# Tuning a minibinder against a bacterial carbonic anhydrase

Target, a bacterial carbonic anhydrase: MISATEALQKLVDGNRRFVAGETHCAPLEVQAHRAALVEGQKPFAVILSCSDSRAPTEVIFDQGLGALFVVRVAGNIAAASQIGSVEYAVENLGAQLVVVMGHTSCGAVAAAIAQIKDGAEIASPHLRSVVDQIRPVVDADSPADAVRANVRHSVQVLQTESLVLQGHSEEGGLKIVGAEYSLGTGEVRFL

Starting binder, 83 residues: DDDLSDEELRRKLRQALDALRYYASKMRRLLEKGGGDLSEEDLEKFQRYARQFKFIENKLRRFAERHFDEPARIAIYLIMANI

A model of the two together, with the target as the first chain:
């Protein structure tokens, strides 16, 4: 089990390699790692991030199989199933770092802004449940700030809605942090 | 916190009790497995579960004191004692 600080450094270093075009993951390493993982996993960090196809977590942080426990959902929201997934990784797999990662030009954040500004229709109650998590915390007049506000909100939800995660933070070494991935530069800014 | 509906109060109470039952069960199973002779690894696990249990117990006590009258608090404490 590595510390939250060590885990964060591994993510920072991996993102630097990604931005520089110097990534290390190779197909042959993937096959060998696959076989070694049949008996179990020990991810060093949990990533709760957006499902946007332009923001794949392992690629962005240059990590191989088994390195990250990944929870992806439109708008990187923390509803019951996301909270439960994060709890599982922390409680049962021993991850000491949780990163909530949003990204620039997030479609779910844009949908929330459009609803605020223009009363845009939402196709179903299922899509509305995603937008409803985002809408209360975004400023429609500052879209760049809205992405980060949504990230901070999901961090707060994980910190306040889960006694399991609270216990690990207060009585253990768990850290829960926010981040924003830039589609334009490839850089992850930790908040 | 002071604005919680009755449904929210019940939900939070249930979540706390479920977590206490979970950690108590994990600790009980470790003691049964080792017959009182825990390995160093299992002792570390037991101590971690005990810290989590104590944390949640403290949170539940404060929650009960803040949101429930004396008869309800006593009932909650009795339920906790049976975990």
């Amino acid at each position: 089990m590595i510390s939250a600080t060590e885990a964060l450094q591994k993510l920072v270093d991996g993102n630097r390699r990604f931005v520089a075009g110097e990534t290390h993951c190779a197909p042959l390493e993937v096959q060998a790692h696959r076989a070694a993982l049949v008996e179990g996993q020990k991810p060093f960090a949990v990533i709760l991030s957006c499902s946007d196809s332009r923001a794949p977590t392992e690629v962005i942080f240059d990590q191989g199989l088994g390195a990250l426990f990944v929870v992806r959902v439109a708008g990187n929201i923390a509803a019951a199933s996301q909270i439960g997934s994060v709890e599982y990784a922390v409680e049962n797999l021993g991850a000491q770092l949780v990163v909530v990662m949003g990204h620039t030009s997030c479609g779910a954040v844009a949908a929330a802004i459009a609803q605020i500004k223009d009363g845009a229709e939402i196709a179903s109650p299922h899509l509305r449940s995603v937008v409803d998590q985002i809408r209360p915390v975004v400023d429609a007049d500052s879209p760049a700030d809205a992405v980060r506000a949504n990230v901070r909100h999901s961090v707060q939800v994980l910190q306040t809605e889960s006694l399991v995660l609270q216990g690990h933070s207060e009585e253990g070494g768990l850290k829960i942090v926010g981040a924003e991935y830039s589609l334009g530069t490839g850089e992850v800014r930790f908040l | 916190d002071d604005d919680l509906s009755d449904e929210e109060l019940r939900r939070k109470l249930r979540q706390a009790l479920d977590a206490l039952r979970y950690y108590a069960s994990k600790m009980r199973r470790l003691l049964e497995k080792g017959g009182g002779d825990l390995s160093e690894e299992d002792l570390e696990k037991f101590q971690r579960y005990a810290r989590q249990f104590k944390f949640i117990e403290n949170k539940l006590r404060r929650f009960a004191e803040r949101h429930f009258d004396e008869p309800a608090r006593i009932a909650i404490y009795l339920i906790m004692a049976n975990i």

The site consists of the target's E91 and a largely helical stretch from E161 to G172. From the binder's first helix, R11 forms a salt bridge with E161, while Y22 and Y23 reach E91. From its second helix, Q52, F55, I56 and K59 lie along the target between L163 and E171.

All structures and binding changes here come from computer predictions, and none is measured. Each mutant is built on the best design so far and compared with it. Mutations always refer to the binder.

## 1. A16V/Y23W

In the binder's first helix, A16 grazes the target's L163, and Y23 rests against E91 and hydrogen bonds to it. A16V/Y23W is probably a far worse binder, by prediction.

No reliable pose emerges. Tryptophan is bulkier and lacks tyrosine's hydroxyl, so it may disturb the E91 contact, but the valine could also be responsible.

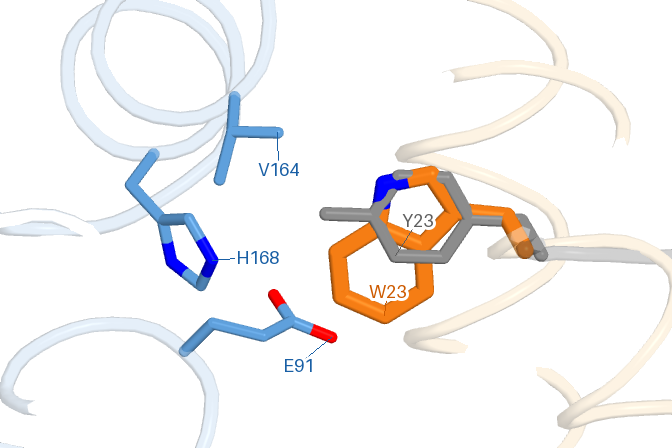
Y23W laid onto the earlier design's pose near E91, V164 and H168, with the old side chain gray, the new one orange and target residues blue. The close-ups each come from a single predicted structure, whose polar contacts are dashed; the text goes by what most predictions agree on, which may be fewer bonds.

## 2. Y22I/K59E

Y22 also leans on the target's E91 and hydrogen bonds to it, while K59, in the second helix, lies against L163 and hydrogen bonds to Q166. The short version for Y22I/K59E: much weaker predicted binding.

The binder can't be placed with confidence. Isoleucine removes the ring and hydroxyl, and glutamate brings negative charge to an already acidic site. Either could hurt.

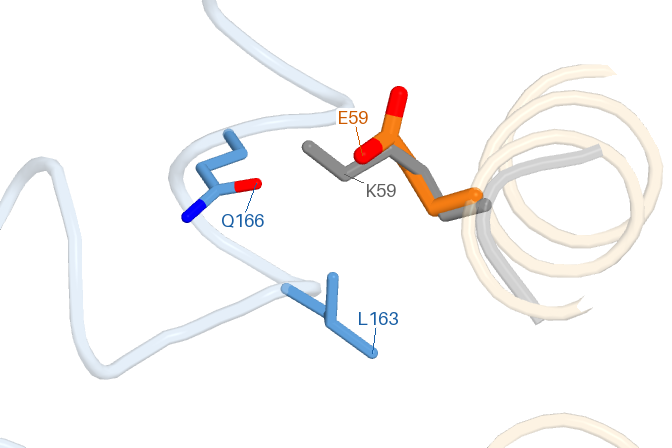
K59E with the target's L163 and Q166.

## 3. Y23W/I56T

This mutant changes Y23, a partner of the target's E91, and I56, which sits against L163 from the second helix. The binder with Y23W/I56T is expected to bind far less avidly than the starting design.

The pose is again uncertain. Threonine offers a leucine less hydrophobic surface than isoleucine does. Y23W is a suspect too, having now appeared in two poor mutants, though never alone.

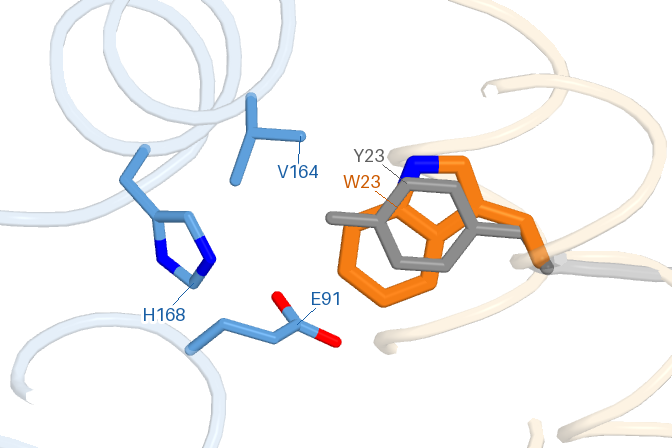
Y23W laid onto the earlier design's pose, with the target's E91, V164 and H168.

## 4. R51Q/K59N

Both positions are in the second helix, where R51 brushes the target's E171 and K59 contacts L163 and Q166. The prediction for R51Q/K59N: probably a much poorer binder.

There is no dependable structure to inspect. Both mutations remove positive charge near an acidic surface, and asparagine may be too short to cover L163 as lysine's hydrocarbon stem does.

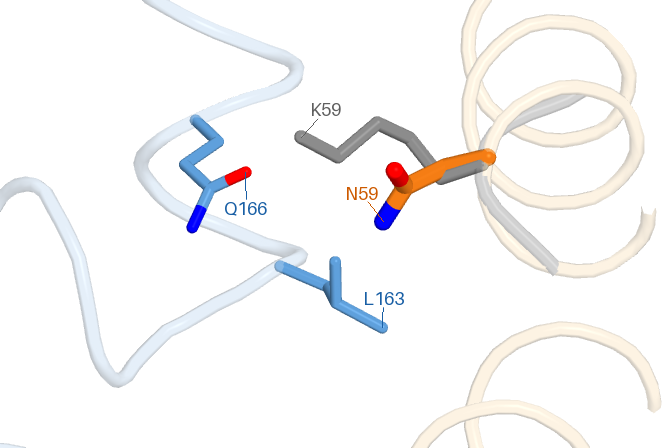
K59N laid onto the earlier design's pose, with the target's L163 and Q166.

## 5. Y23H/I56M

Here again the residues replaced are Y23, hydrogen bonded to the target's E91, and I56, resting on L163. In short, Y23H/I56M likely means far worse binding in the model.

No convincing pose is found. Histidine may fall short of E91, or flexible methionine may fit L163 less well than isoleucine. None of the mutations up to here is kept.

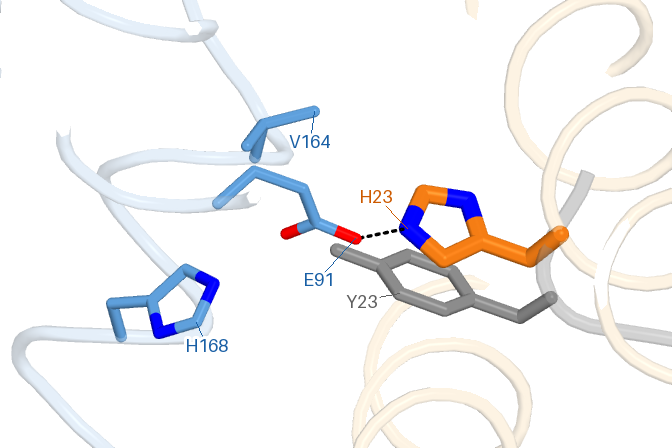
Y23H with the target's E91, V164 and H168.

## 6. Q52M

Q52, in the second helix, lies over the target's G167 and H168 and hydrogen bonds to the G167 backbone. The binder with Q52M is predicted to bind more avidly than the starting design.

M52 gives up the hydrogen bond, stays against G167 and H168, and adds V164. Glycine has no side chain, so it leaves room on the target's helix, and covering that spot with a hydrophobic group seems to be worth more than the polar bond. Q52M becomes the best design so far.

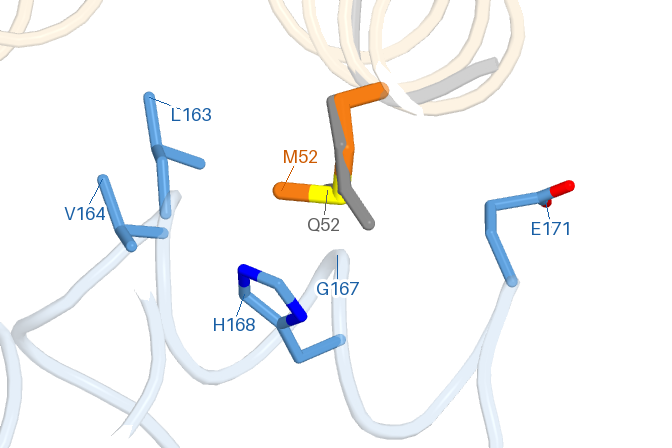
Q52M with the target's L163, V164, G167, H168 and E171.

## 7. R51M

The binder's R51 makes only glancing contact with the target's E171. R51M is probably a neutral change, as modelled.

M51 settles against E171 more fully, and this packing may offset the lost charge. The result suggests that K59N contributed to the drop in mutant 4, although the background and the replacement at 51 both differ. R51 stays.

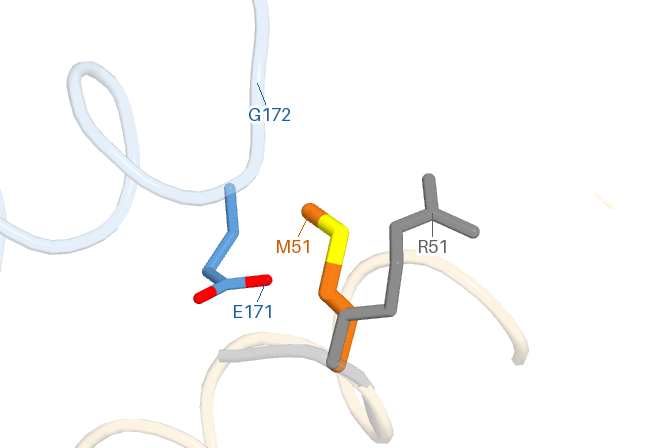
R51M with the target's E171 and G172.

## 8. Y22K

Y22 meets the target's E91 through both packing and a hydrogen bond. The short version for Y22K: binding is predicted to be far worse.

K22 does form a salt bridge with E91, but the ring's packing is gone. Elsewhere, the binder's Q15 loses its packing and backbone hydrogen bond with L163, and K59 comes off L163 as well. The ring may help seat the whole binder in a way that a flexible charged side chain cannot. Y22 stays.

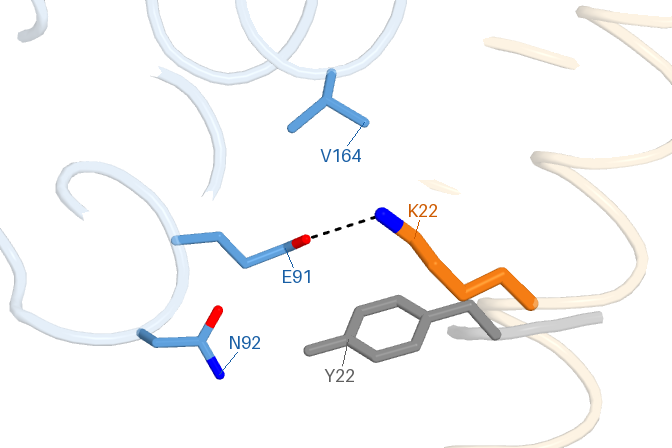
Y22K with the target's E91, N92 and V164.

## 9. K33E/Y49H

K33, in the first helix, has no consistent target contact, and Y49, in the second, just grazes E91. The binder with K33E/Y49H is expected to bind about as avidly as the best design so far.

E33 stays clear of the target, and H49 touches E91 just as lightly. Both positions seem too peripheral for these swaps to matter, and neither mutation is kept.

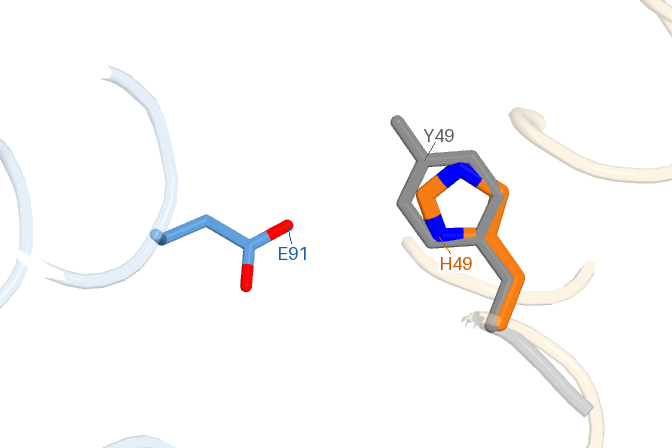
Y49H with the target's E91.

## 10. A16M

The binder's small A16 only just reaches the target's L163. The prediction for A16M: probably a worse binder.

M16 packs against L163, but I56 loses its own contact there. The R11 salt bridge to E161 and the Q15 hydrogen bond to the L163 backbone also disappear. The larger side chain plausibly crowds out its neighbours, so A16 stays.

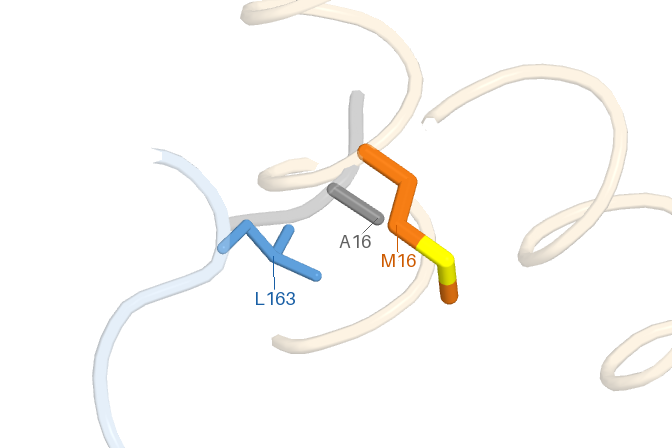
A16M with the target's L163.

## 11. A19V/R48L

Neither A19, in the first helix, nor R48, in the second, has a lasting target contact. In short, A19V/R48L likely gives better binding in the model.

V19 lightly touches the target's L163 and V164, and L48 brushes H168, E171 and G172. The binder's R51 gains a hydrogen bond to the E171 backbone, while the R11 salt bridge and Q15's contacts with L163 are lost.

Extra hydrophobic surface around the core may outweigh those losses, though the two mutations' shares can't be separated. Both join Q52M in the best design so far.

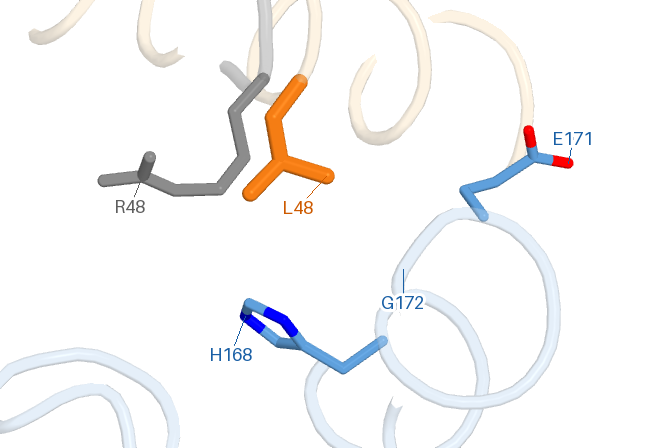
R48L with the target's H168, E171 and G172.

## 12. E41A

E41, in the binder's second helix, makes no steady contact with the target. With E41A, the binder is expected to bind about as avidly as the best design so far.

A41 is out of contact too, which probably explains the result. It isn't carried forward.

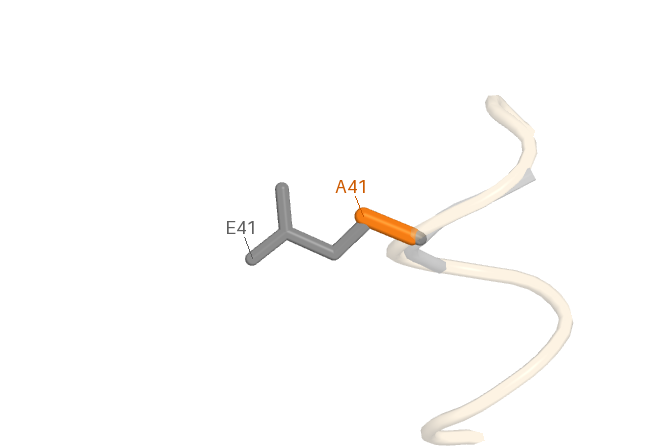
E41A, with no target residue close enough to draw.

## 13. L48F/F55Y

L48 skims the target's H168, E171 and G172, while F55 covers Q166, G167, E170 and E171. L48F/F55Y is probably a neutral change, by prediction.

F48 lies more firmly on H168 and E171, and Y55 keeps the same partners as phenylalanine. The R11 salt bridge returns, Q15 hydrogen bonds to the E161 backbone and V19 closes on L163, but R51 loses its bond to the E171 backbone. The contacts don't explain why these additions bring no net gain. Neither mutation is kept.

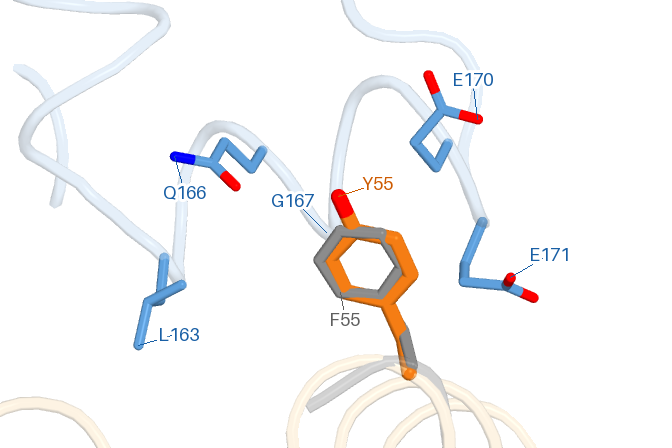
F55Y with the target's L163, Q166, G167, E170 and E171.

## 14. Q15N/M52I

Q15, in the first helix, now just brushes the target's E161, and M52 lies against V164, G167 and H168. The short version for Q15N/M52I: likely better binding, as computed.

N15 grazes L163, and I52 keeps G167 and H168 while trading V164 for E171. The binder's V19 now packs against L163, K26 against E91 and L48 against E171, although Y22 loses its hydrogen bond to E91.

The compact, branched isoleucine may let the helices sit more snugly, but N15 could contribute too. Both mutations go into the best design so far.

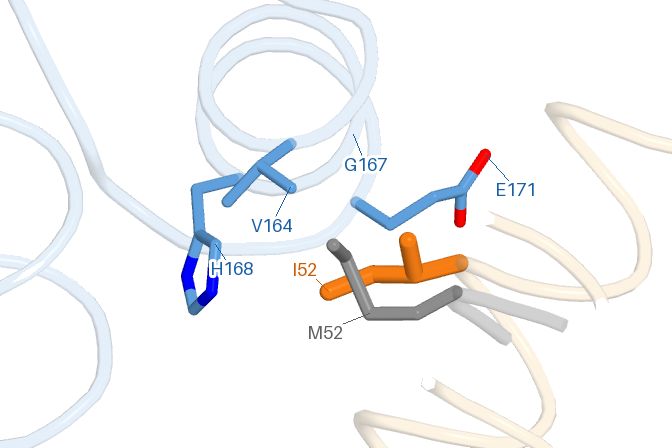
M52I with the target's V164, G167, H168 and E171.

## 15. E40P/I74R

E40, in the second helix, and I74, in the third, have no regular contact with the target. The binder with E40P/I74R is predicted to bind about as avidly as the best design so far.

Neither new residue engages the target, which probably explains why such drastic swaps register so little. They are not kept.

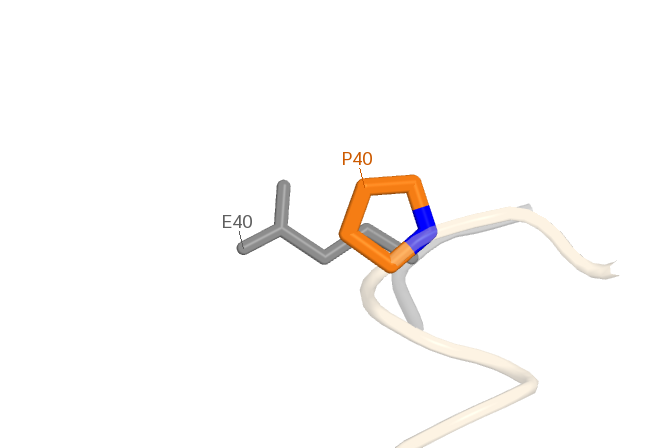
E40P, with no target residue near enough to draw.

## The final design

Mutant 14 is the best overall, carrying Q15N/A19V/R48L/Q52I relative to the start. It is predicted to bind far better than the starting design, with a confidently modelled interface.

Final sequence: DDDLSDEELRRKLRNALDVLRYYASKMRRLLEKGGGDLSEEDLEKFQLYARIFKFIENKLRRFAERHFDEPARIAIYLIMANI

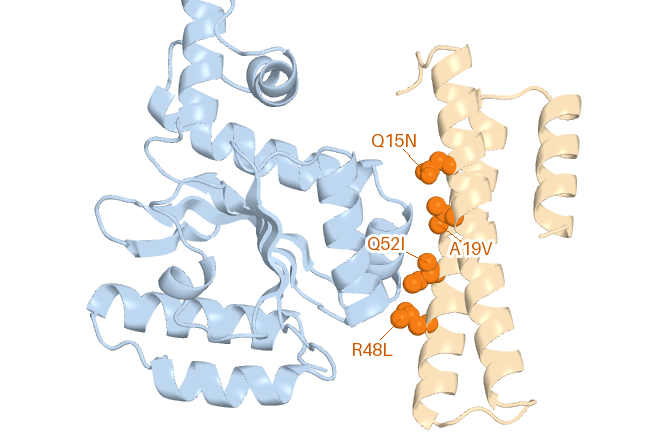
The final complex, with the target pale blue, the binder pale orange and side chains that differ from the start as orange spheres.

## What this target wants

The predictions favor hydrophobic cover along the target's helix from L163 to E171. The clearest evidence is at binder position 52, over G167 and H168, where methionine beats glutamine and isoleucine features in the best design. An aromatic ring at 55, phenylalanine or tyrosine, spans Q166, G167, E170 and E171. V19, I56 and the stem of K59 cover L163, and L48 adds packing at E171. R51 ends up with a salt bridge and a backbone hydrogen bond to E171, although methionine does as well on an earlier background.

At the target's E91, the predictions favor tyrosines at binder positions 22 and 23, joined by K26. Y23 retains its hydrogen bond, while Y22 seems to matter mainly for packing.

They argue against trading the ring at 22 for a salt bridge and against enlarging A16. Every mutant that replaces Y23, I56 or K59 also fares very poorly, though each carries a second mutation. Changes away from the interface, at 33, 40, 41 and 74, make little difference to predicted binding.